The target is a DUF721 domain-containing protein from Thermotogales, possibly just one domain of it.

Target sequence: MLTLKNAIKELSRTNSFFQKVYFLSILSEKSQEIFGQIIAKHIKFIEYKEGTLSIECDDCIWASEIRKMSRQIKKRIYNIVQIKVDKIIVSC

Starting minibinder sequence: QVEKELKEMLKELKKKEKEFKGSDPEEYEFYKQMKKLVEIVLKQNRGDDSASFRKLVKKLKKVFKSMLNGGSESEVSQLLVEVALLA

Backbone model:
């Protein structure tokens, strides 16, 4: 049986909307591994487009922490989920 | 029956796709993309009536209603992310 996630993955090969949906779902699934248990509870992945990842935080304290660690976070994302992120935009 | 619900969603998605073709390229692509997803789900799960599949269809219906109620691409993509996280 094919799950919806697999259908989205298949469509993501040729469709940028489904690439965004697939990447955001993978990032959400692995957010604790990428950000740690504490920060992961306070973030949402809003958008992925052309290497730019947009993150929304429920408090500007967490946005500040993510901005300070952006190089490390990009490396962790690549190592954990094989998604290349060139720029992280954080809002609160 | 969940298959019937998917077919009804697909029928409405096709109608909306045609409605916006040539007049609103953003809306056209939006409904076209959702149509493709529902087509794959329907084709690959013919006859499936399991509880897990019913839950998936229920969540897809929620995404579809958001689209029909003027939900933005961002709102719809976030709902789809939630559905994609279902195992």
């Amino acid at each position: 049986m094919l799950t919806l996630k697999n259908a989205i993955k298949e469509l993501s090969r040729t469709n940028s909307f489904f690439q965004k949906v697939y990447f955001l779902s993978i990032l959400s699934e692995k957010s604790q591994e990428i950000f740690g248990q504490i920060i992961a509870k306070h973030i949402k992945f809003i958008e992925y487009k052309e290497g730019t990842l947009s993150i929304e935080c429920d408090d500007c304290i967490w946005a500040s922490e993510i901005r300070k660690m952006s190089r490390q976070i990009k490396k962790r994302i690549y190592n954990i989920v094989q998604i290349k992120v060139d720029k992280i935009i954080v809002s609160c | 029956q969940v298959e019937k619900e998917l077919k009804e969603m697909l029928k409405e998605l096709k109608k909306k796709e045609k409605e916006f073709k040539g007049s609103d390229p953003e809306e056209y692509e939006f409904y076209k993309q959702m149509k493709k997803l529902v087509e794959i789900v329907l084709k690959q799960n013919r006859g499936d009536d399991s509880a897990s599949f019913r839950k998936l269809v229920k969540k897809l219906k929620k995404v579809f209603k958001s689209m029909l109620n003027g939900g933005s691409e961002s709102e719809v993509s976030q709902l789809l992310v939630e559905v994609a996280l279902l195992a």

Every structure and binding outcome below is a model's prediction, and none has been measured.

## Round 1: L80->M

L80, on the binder's fourth helix, rests against target F17 and V21. What does L80->M do?

Prediction: The mutant is more likely to bind, by the model, and becomes the parent sequence. M80 keeps those contacts and also reaches target I8, while binder V76 settles against F17. Methionine's longer, flexible chain probably fills this hydrophobic patch better.

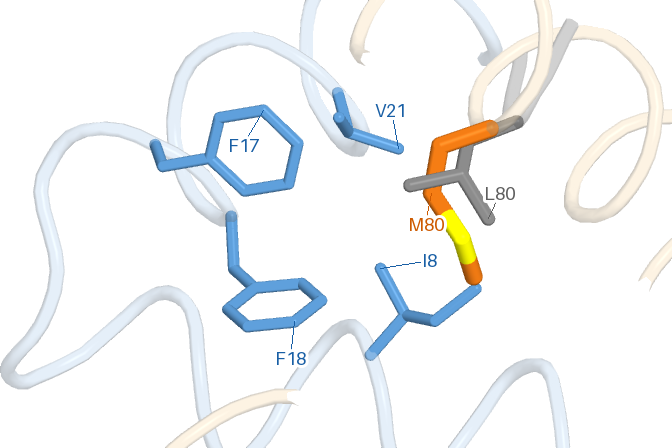
L80->M beside target I8, F17, F18 and V21, with the old side chain gray, the new one orange and target residues blue. Each close-up shows one of several predicted models, with close polar atoms joined by dashes; the description keeps to bonds found in a majority of the models.

## Round 2: V76->F and L85->S

Also on helix 4, V76 meets target F17, and L85 lies across target S25, S28 and E29. How do V76->F and L85->S fare?

Prediction: They fall far behind, and the model cannot place the binder with confidence. Phenylalanine may crowd F17, or serine may cover too little of the target.

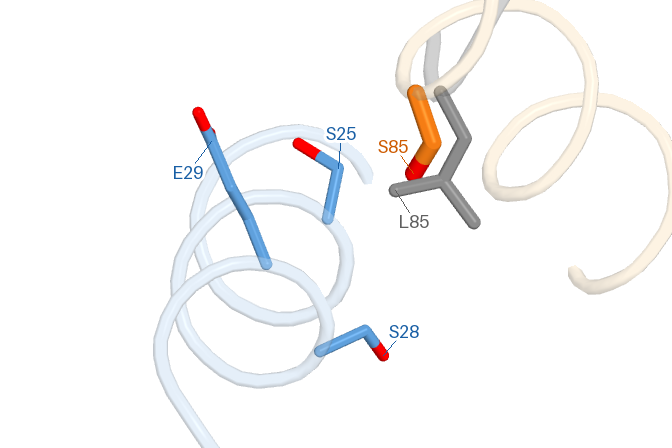
L85->S with target S25, S28 and E29.

## Round 3: L37->V and L85->E

L37, on helix 2, sits among target L4, A7, I8 and L11. What happens when L37->V joins L85->E, next to target S25, S28 and E29?

Prediction: The pair comes out behind. V37 reaches only target F18. E85 still touches S25 and hydrogen-bonds to S28, but loses E29, whose negative charge may repel it.

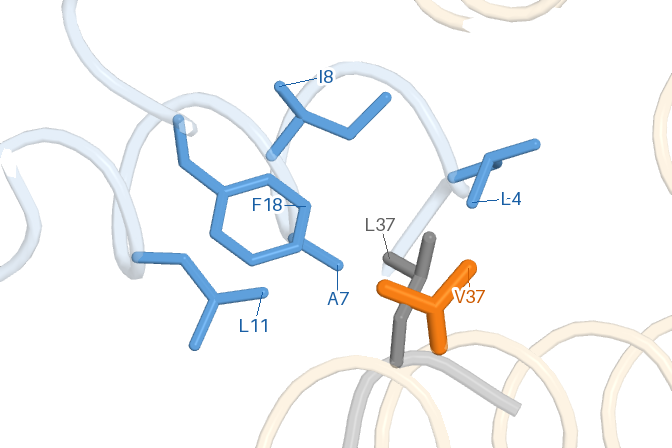
L37->V with target L4, A7, I8, L11 and F18.

## Round 4: E29->A and Q33->D

On helix 2, the binder's E29 grazes target N15, and Q33 touches N15 and F18. Do E29->A and Q33->D matter?

Prediction: The outlook hardly moves, so the parent stays. A29 makes no lasting contact, while D33 hydrogen-bonds to N15 and keeps F18. A shorter polar residue seems sufficient at 33.

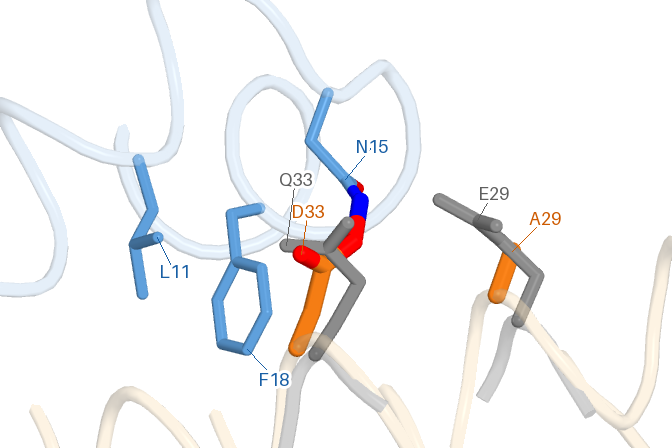
Q33->D and E29->A with target L11, N15 and F18.

## Round 5: I40->V and E73->A

I40, on helix 2, contacts target A7. E73, on helix 4, touches target F17 and forms a salt bridge with K20. What follows from I40->V and E73->A?

Prediction: By the model, binding becomes less likely. V40 keeps A7, but A73 only brushes F17 and cannot pair with K20, making it the likelier cause.

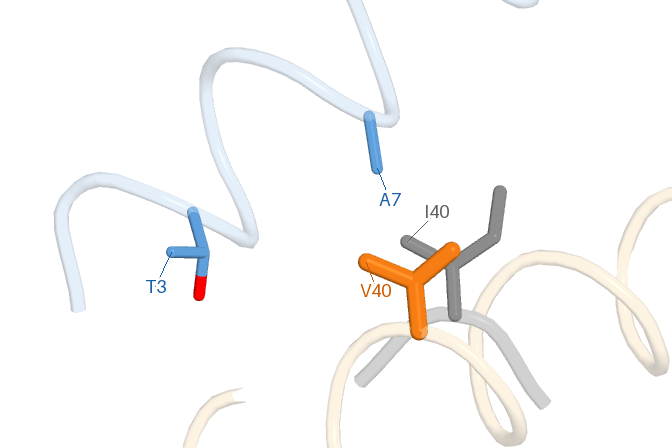
I40->V with target T3 and A7.

## Round 6: F30->N and S74->R

F30, on helix 2, leans on target F17, while S74, on helix 4, has no lasting contact. Where do F30->N and S74->R lead?

Prediction: This design comes out ahead and is the new parent sequence. N30 lets go of the target. R74 lies against target I46 and forms a salt bridge with E56, despite the nearby positive charge of K44. That added reach may explain the gain, though neither mutation is tested alone.

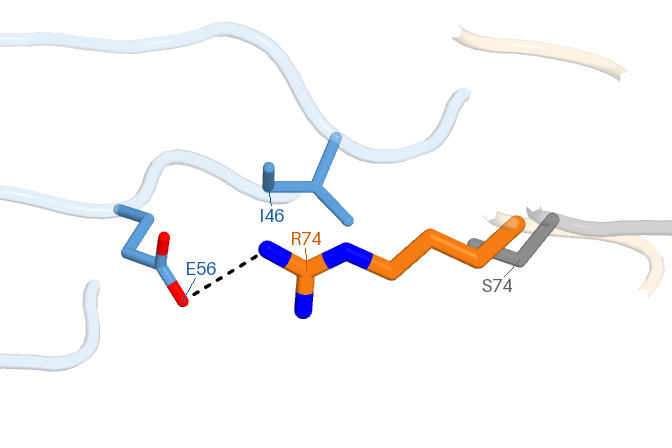
S74->R with target I46 and E56.

## Round 7: Q33->R and L85->D

Binder Q33 touches target N15 and F18, and L85 covers target S25, S28 and E29. What about Q33->R with L85->D?

Prediction: The mutant trails its parent. R33 adds target F17 to its contacts, but D85 merely skims K5 and S25. Trading leucine's nonpolar surface for a short acid is the more plausible cost.

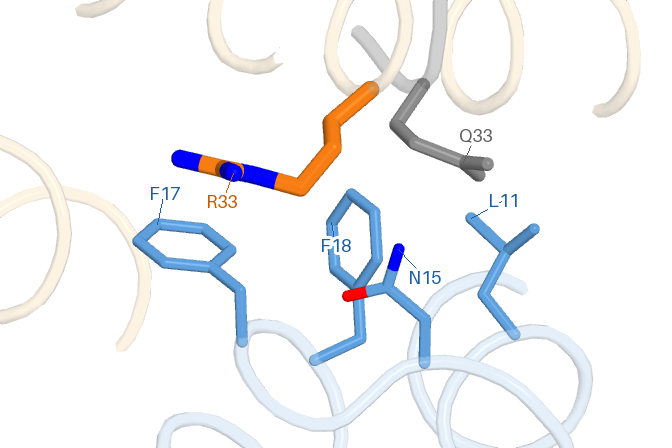
Q33->R with target L11, N15, F17 and F18.

## Round 8: Q78->R and L85->R

Q78, on helix 4, touches target K44 and hydrogen-bonds to the backbone of F45. How does Q78->R do alongside L85->R, which faces target S25, S28 and E29?

Prediction: The model finds binding far less likely and settles on no reliable arrangement. R78 may disrupt the backbone bond or repel K44, and R85 may be a poor stand-in for leucine even near an acid.

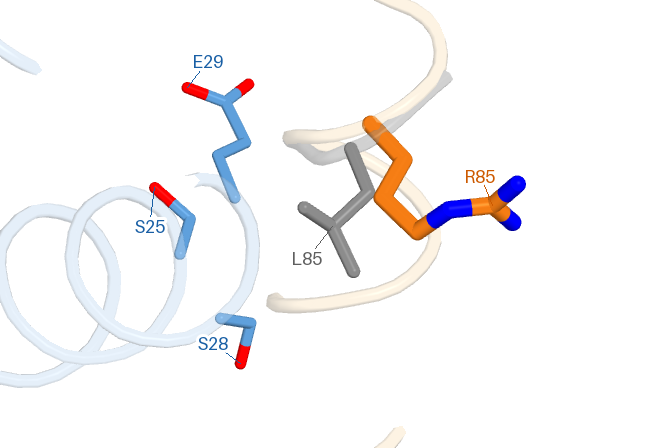
L85->R, laid onto the parent's pose, with target S25, S28 and E29.

## Round 9: R74->W and S77->D

Binder R74 engages target I46 and E56, and S77, a turn along the helix, touches target F17. What do R74->W and S77->D bring?

Prediction: They land far behind, with no trustworthy complex to inspect. Tryptophan cannot form the salt bridge, and aspartate would press a charge against an aromatic ring. Either could be responsible.

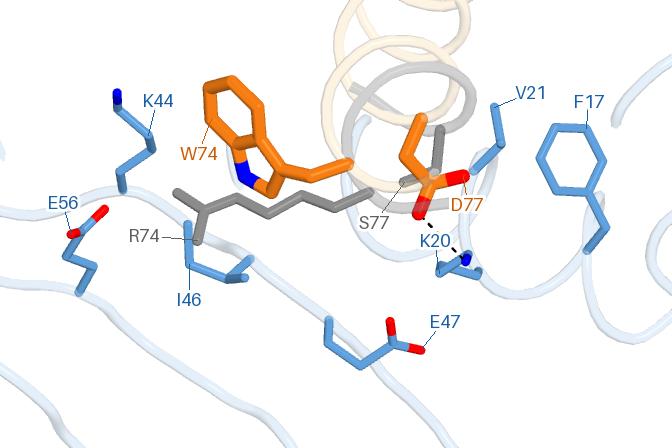
S77->D and R74->W with target F17, K20, V21, K44, I46, E47 and E56.

## Round 10: A84->E

A84, near the end of helix 4, lightly contacts target K5, I8, V21 and S25. What is the effect of A84->E?

Prediction: This single mutation makes the design much less likely to bind, by the model, and leaves its placement uncertain. Although K5 offers an opposite charge, the site is probably too tight and too nonpolar for glutamate.

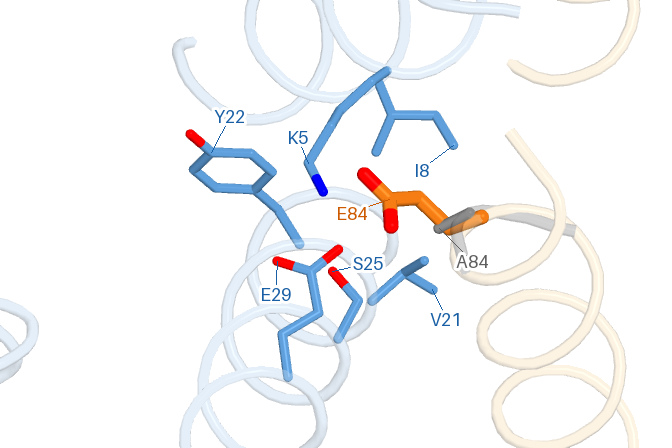
A84->E with target K5, I8, V21, Y22, S25 and E29.

## Round 11: Q33->N

Binder Q33 lies against target N15 and F18. Does Q33->N change things?

Prediction: It comes out level, and the parent is kept. Like aspartate earlier, N33 hydrogen-bonds to N15 and stays on F18, so this position appears tolerant of similar polar residues.

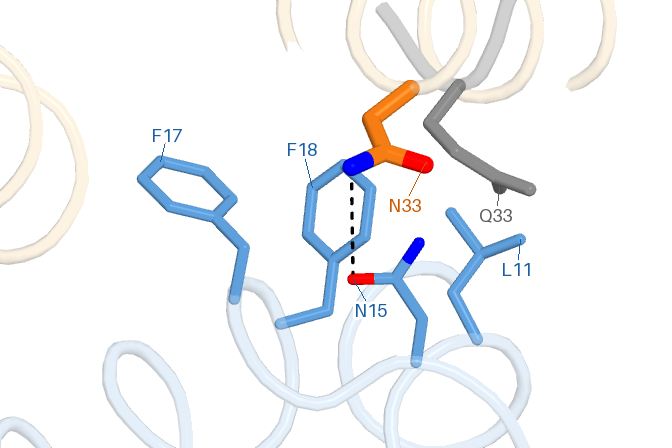
Q33->N with target L11, N15, F17 and F18.

## Round 12: R74->A and A84->L

Binder R74 reaches target I46 and E56, while A84 grazes target K5, I8, V21 and S25. How do R74->A and A84->L compare?

Prediction: They finish well behind the parent. A74 loses hold of the target. L84 presses on all of alanine's neighbors plus target Y22, but those contacts may reflect crowding. The lost arginine could also account for the drop.

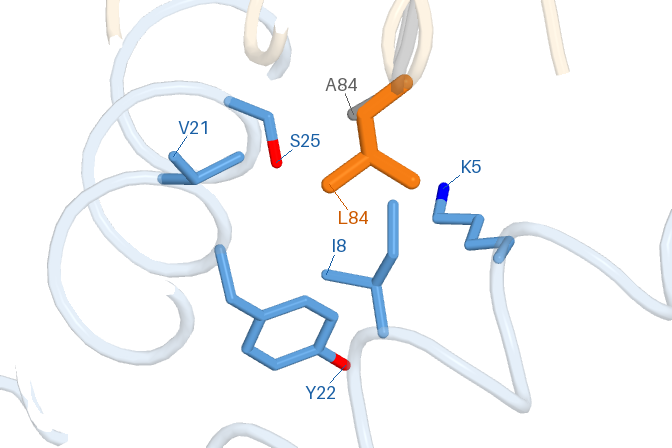
A84->L with target K5, I8, V21, Y22 and S25.

## Round 13: L85->F and A87->R

Binder L85 spans target S25, S28 and E29, and the terminal A87 touches target L4 and K5. What comes of L85->F with A87->R?

Prediction: Binding is far less likely in the model. F85 loses S25, and R87 leaves L4 and K5, only brushing target T3. The ring may fit poorly, or K5 may push the arginine away.

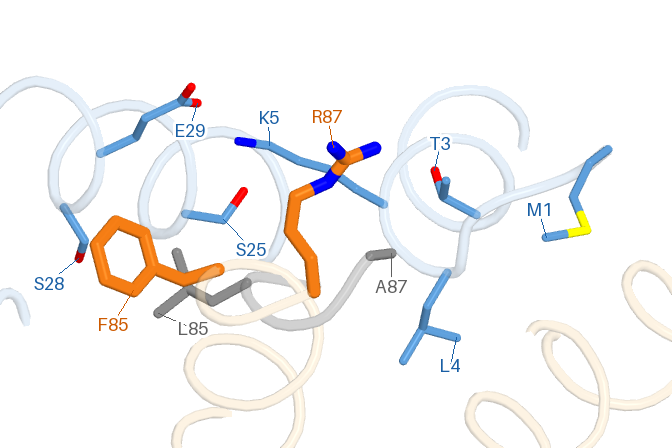
L85->F and A87->R with target M1, T3, L4, K5, S25, S28 and E29.

## Round 14: L37->A and L86->I

Binder L37 now contacts target L4, L11 and F18, whereas L86 has no steady partner. What do L37->A and L86->I do?

Prediction: The result is about even, and the parent stands. A37 keeps only F18, and I86 stays off the target. Position 37 apparently tolerates shrinking, which points to L85->E as the likelier problem in round 3.

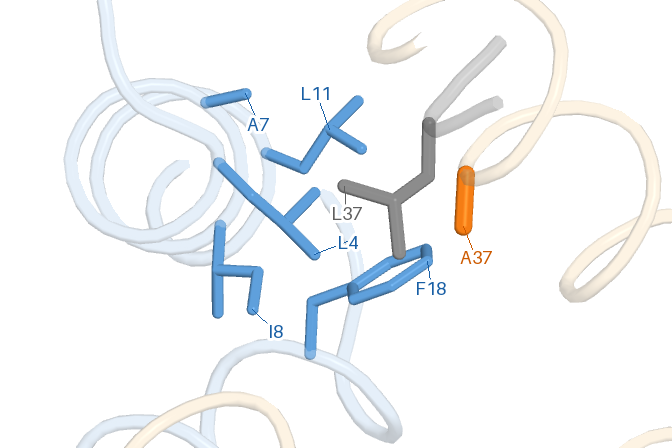
L37->A with target L4, A7, I8, L11 and F18.

## Round 15: E73->Y and A84->L

Binder E73 pairs with target K20 and sits near the like-charged E47, while A84 skims target K5, I8, V21 and S25. How does E73->Y fare with A84->L?

Prediction: The combination comes out far behind. Y73 lies against target F17 and hydrogen-bonds to K20 in place of the salt bridge. L84 contacts I8, V21, Y22 and S25. Both designs carrying L84 drop sharply, suggesting it is too bulky, although it never appears alone.

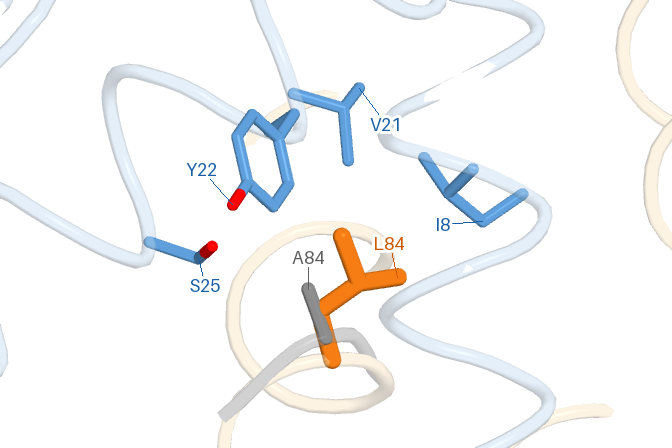
A84->L with target I8, V21, Y22 and S25.

## Round 16: K36->Y and A84->V

K36, on helix 2, touches target L11, and A84 sits lightly by target K5, I8, V21 and S25. What happens with K36->Y and A84->V?

Prediction: The model rates this design more likely to bind, and it takes over as the parent sequence. Y36 stays on L11, V84 rests against K5 and S25, and binder Q78 gains a hydrogen bond to the backbone of target I46. Tyrosine may cover L11 better than lysine, and compact valine may fit where longer chains struggle. The credit could belong to either.

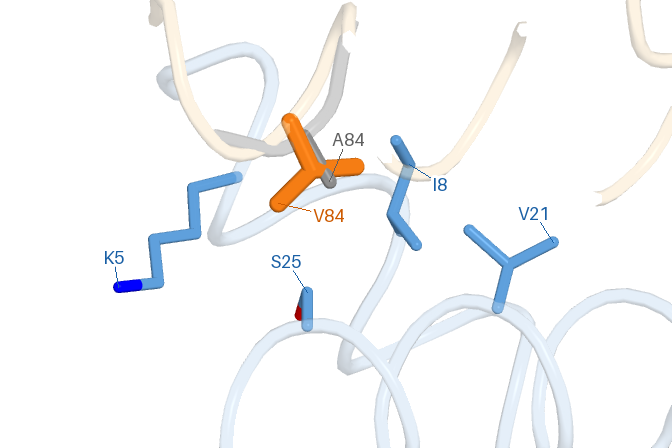
A84->V with target K5, I8, V21 and S25.

## Round 17: I40->V

In the current parent, I40 contacts target L2. What does I40->V do by itself?

Prediction: It is essentially a tie, so I40 remains. V40 touches target L2, T3 and A7, and either branched side chain seems to serve. Though the parent differs, this supports E73->A as the cost in round 5.

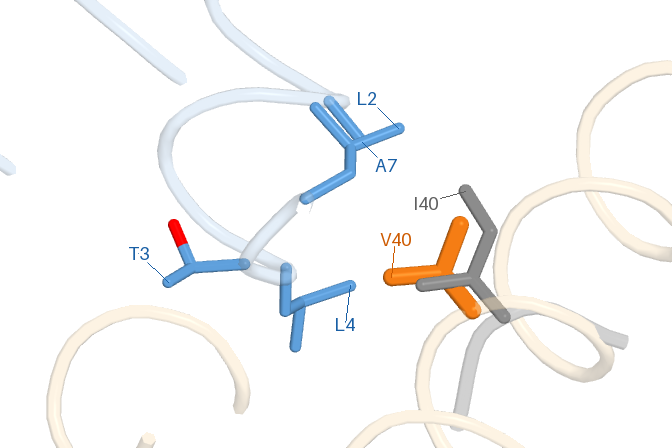
I40->V with target L2, T3, L4 and A7.

## Round 18: Q44->N and S77->A

Binder Q44, on helix 2, hydrogen-bonds to the backbone of target L2, and S77 touches target F17. Where do Q44->N and S77->A leave the design?

Prediction: It comes out ahead, and both mutations are kept. N44 preserves the backbone bond and adds target M1. A77 contacts F17 and K20, and binder M80 regains F17. Alanine favors helices and may suit this nonpolar spot, but the two effects cannot be separated.

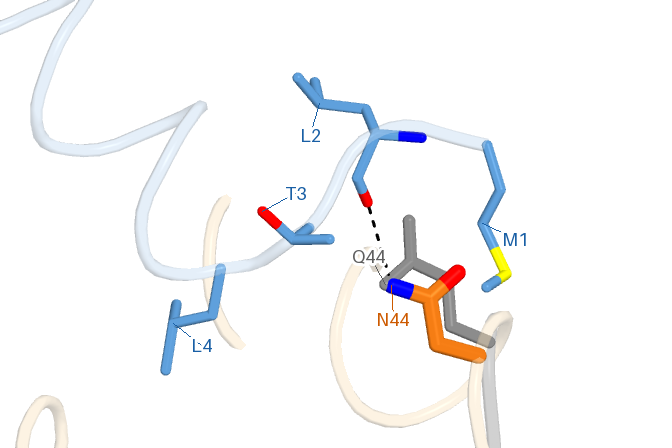
Q44->N with target M1, L2, T3 and L4.

## What this target wants

The best design carries F30->N, K36->Y, Q44->N, S74->R, S77->A, L80->M and A84->V. By the model, it is far more likely to bind than the starting sequence, and its interface is predicted with confidence.

Final sequence: QVEKELKEMLKELKKKEKEFKGSDPEEYENYKQMKYLVEIVLKNNRGDDSASFRKLVKKLKKVFKSMLNGGSEREVAQLMVEVVLLA

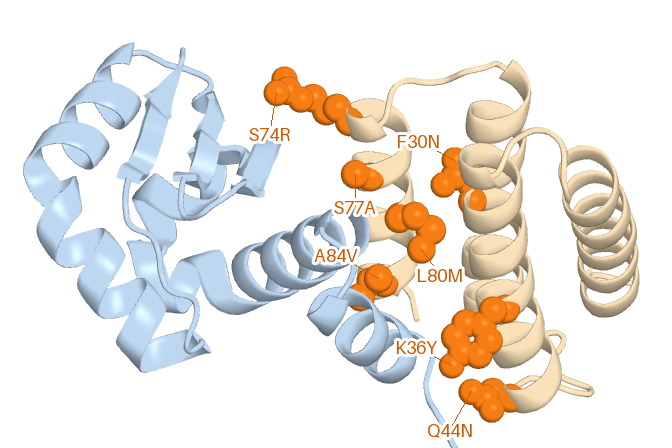
The final complex, with the target pale blue, the binder pale orange and side chains that differ from the start as orange spheres.

The predictions favor a closely fitted nonpolar face on helix 4. Binder V76, A77, M80 and V81 cover target F17, V21 and L24, and methionine at 80 is the only gain traced to a single mutation. Position 84 does best with something compact, such as valine. Leucine is favored at 85: every replacement falls behind, though always alongside another mutation.

On helix 2, binder Y36, L37, I40 and V41 cover target L2, L4, A7, I8 and L11. The model is more forgiving here, accepting smaller residues at 37 and 40, and glutamine, asparagine or aspartate at 33.

Around these patches, the predictions favor amides that bond to the target's backbone: N44 to L2, and Q78 to F45 and I46. They also lean toward keeping binder E73 and R74, although neither retains its salt bridge in the final model.

The clearest thing to avoid is glutamate at 84, with leucine there also suspect. On evidence from paired mutations only, the predictions also disfavor a large ring at 76, aspartate at 77, and arginine at 78 or 87.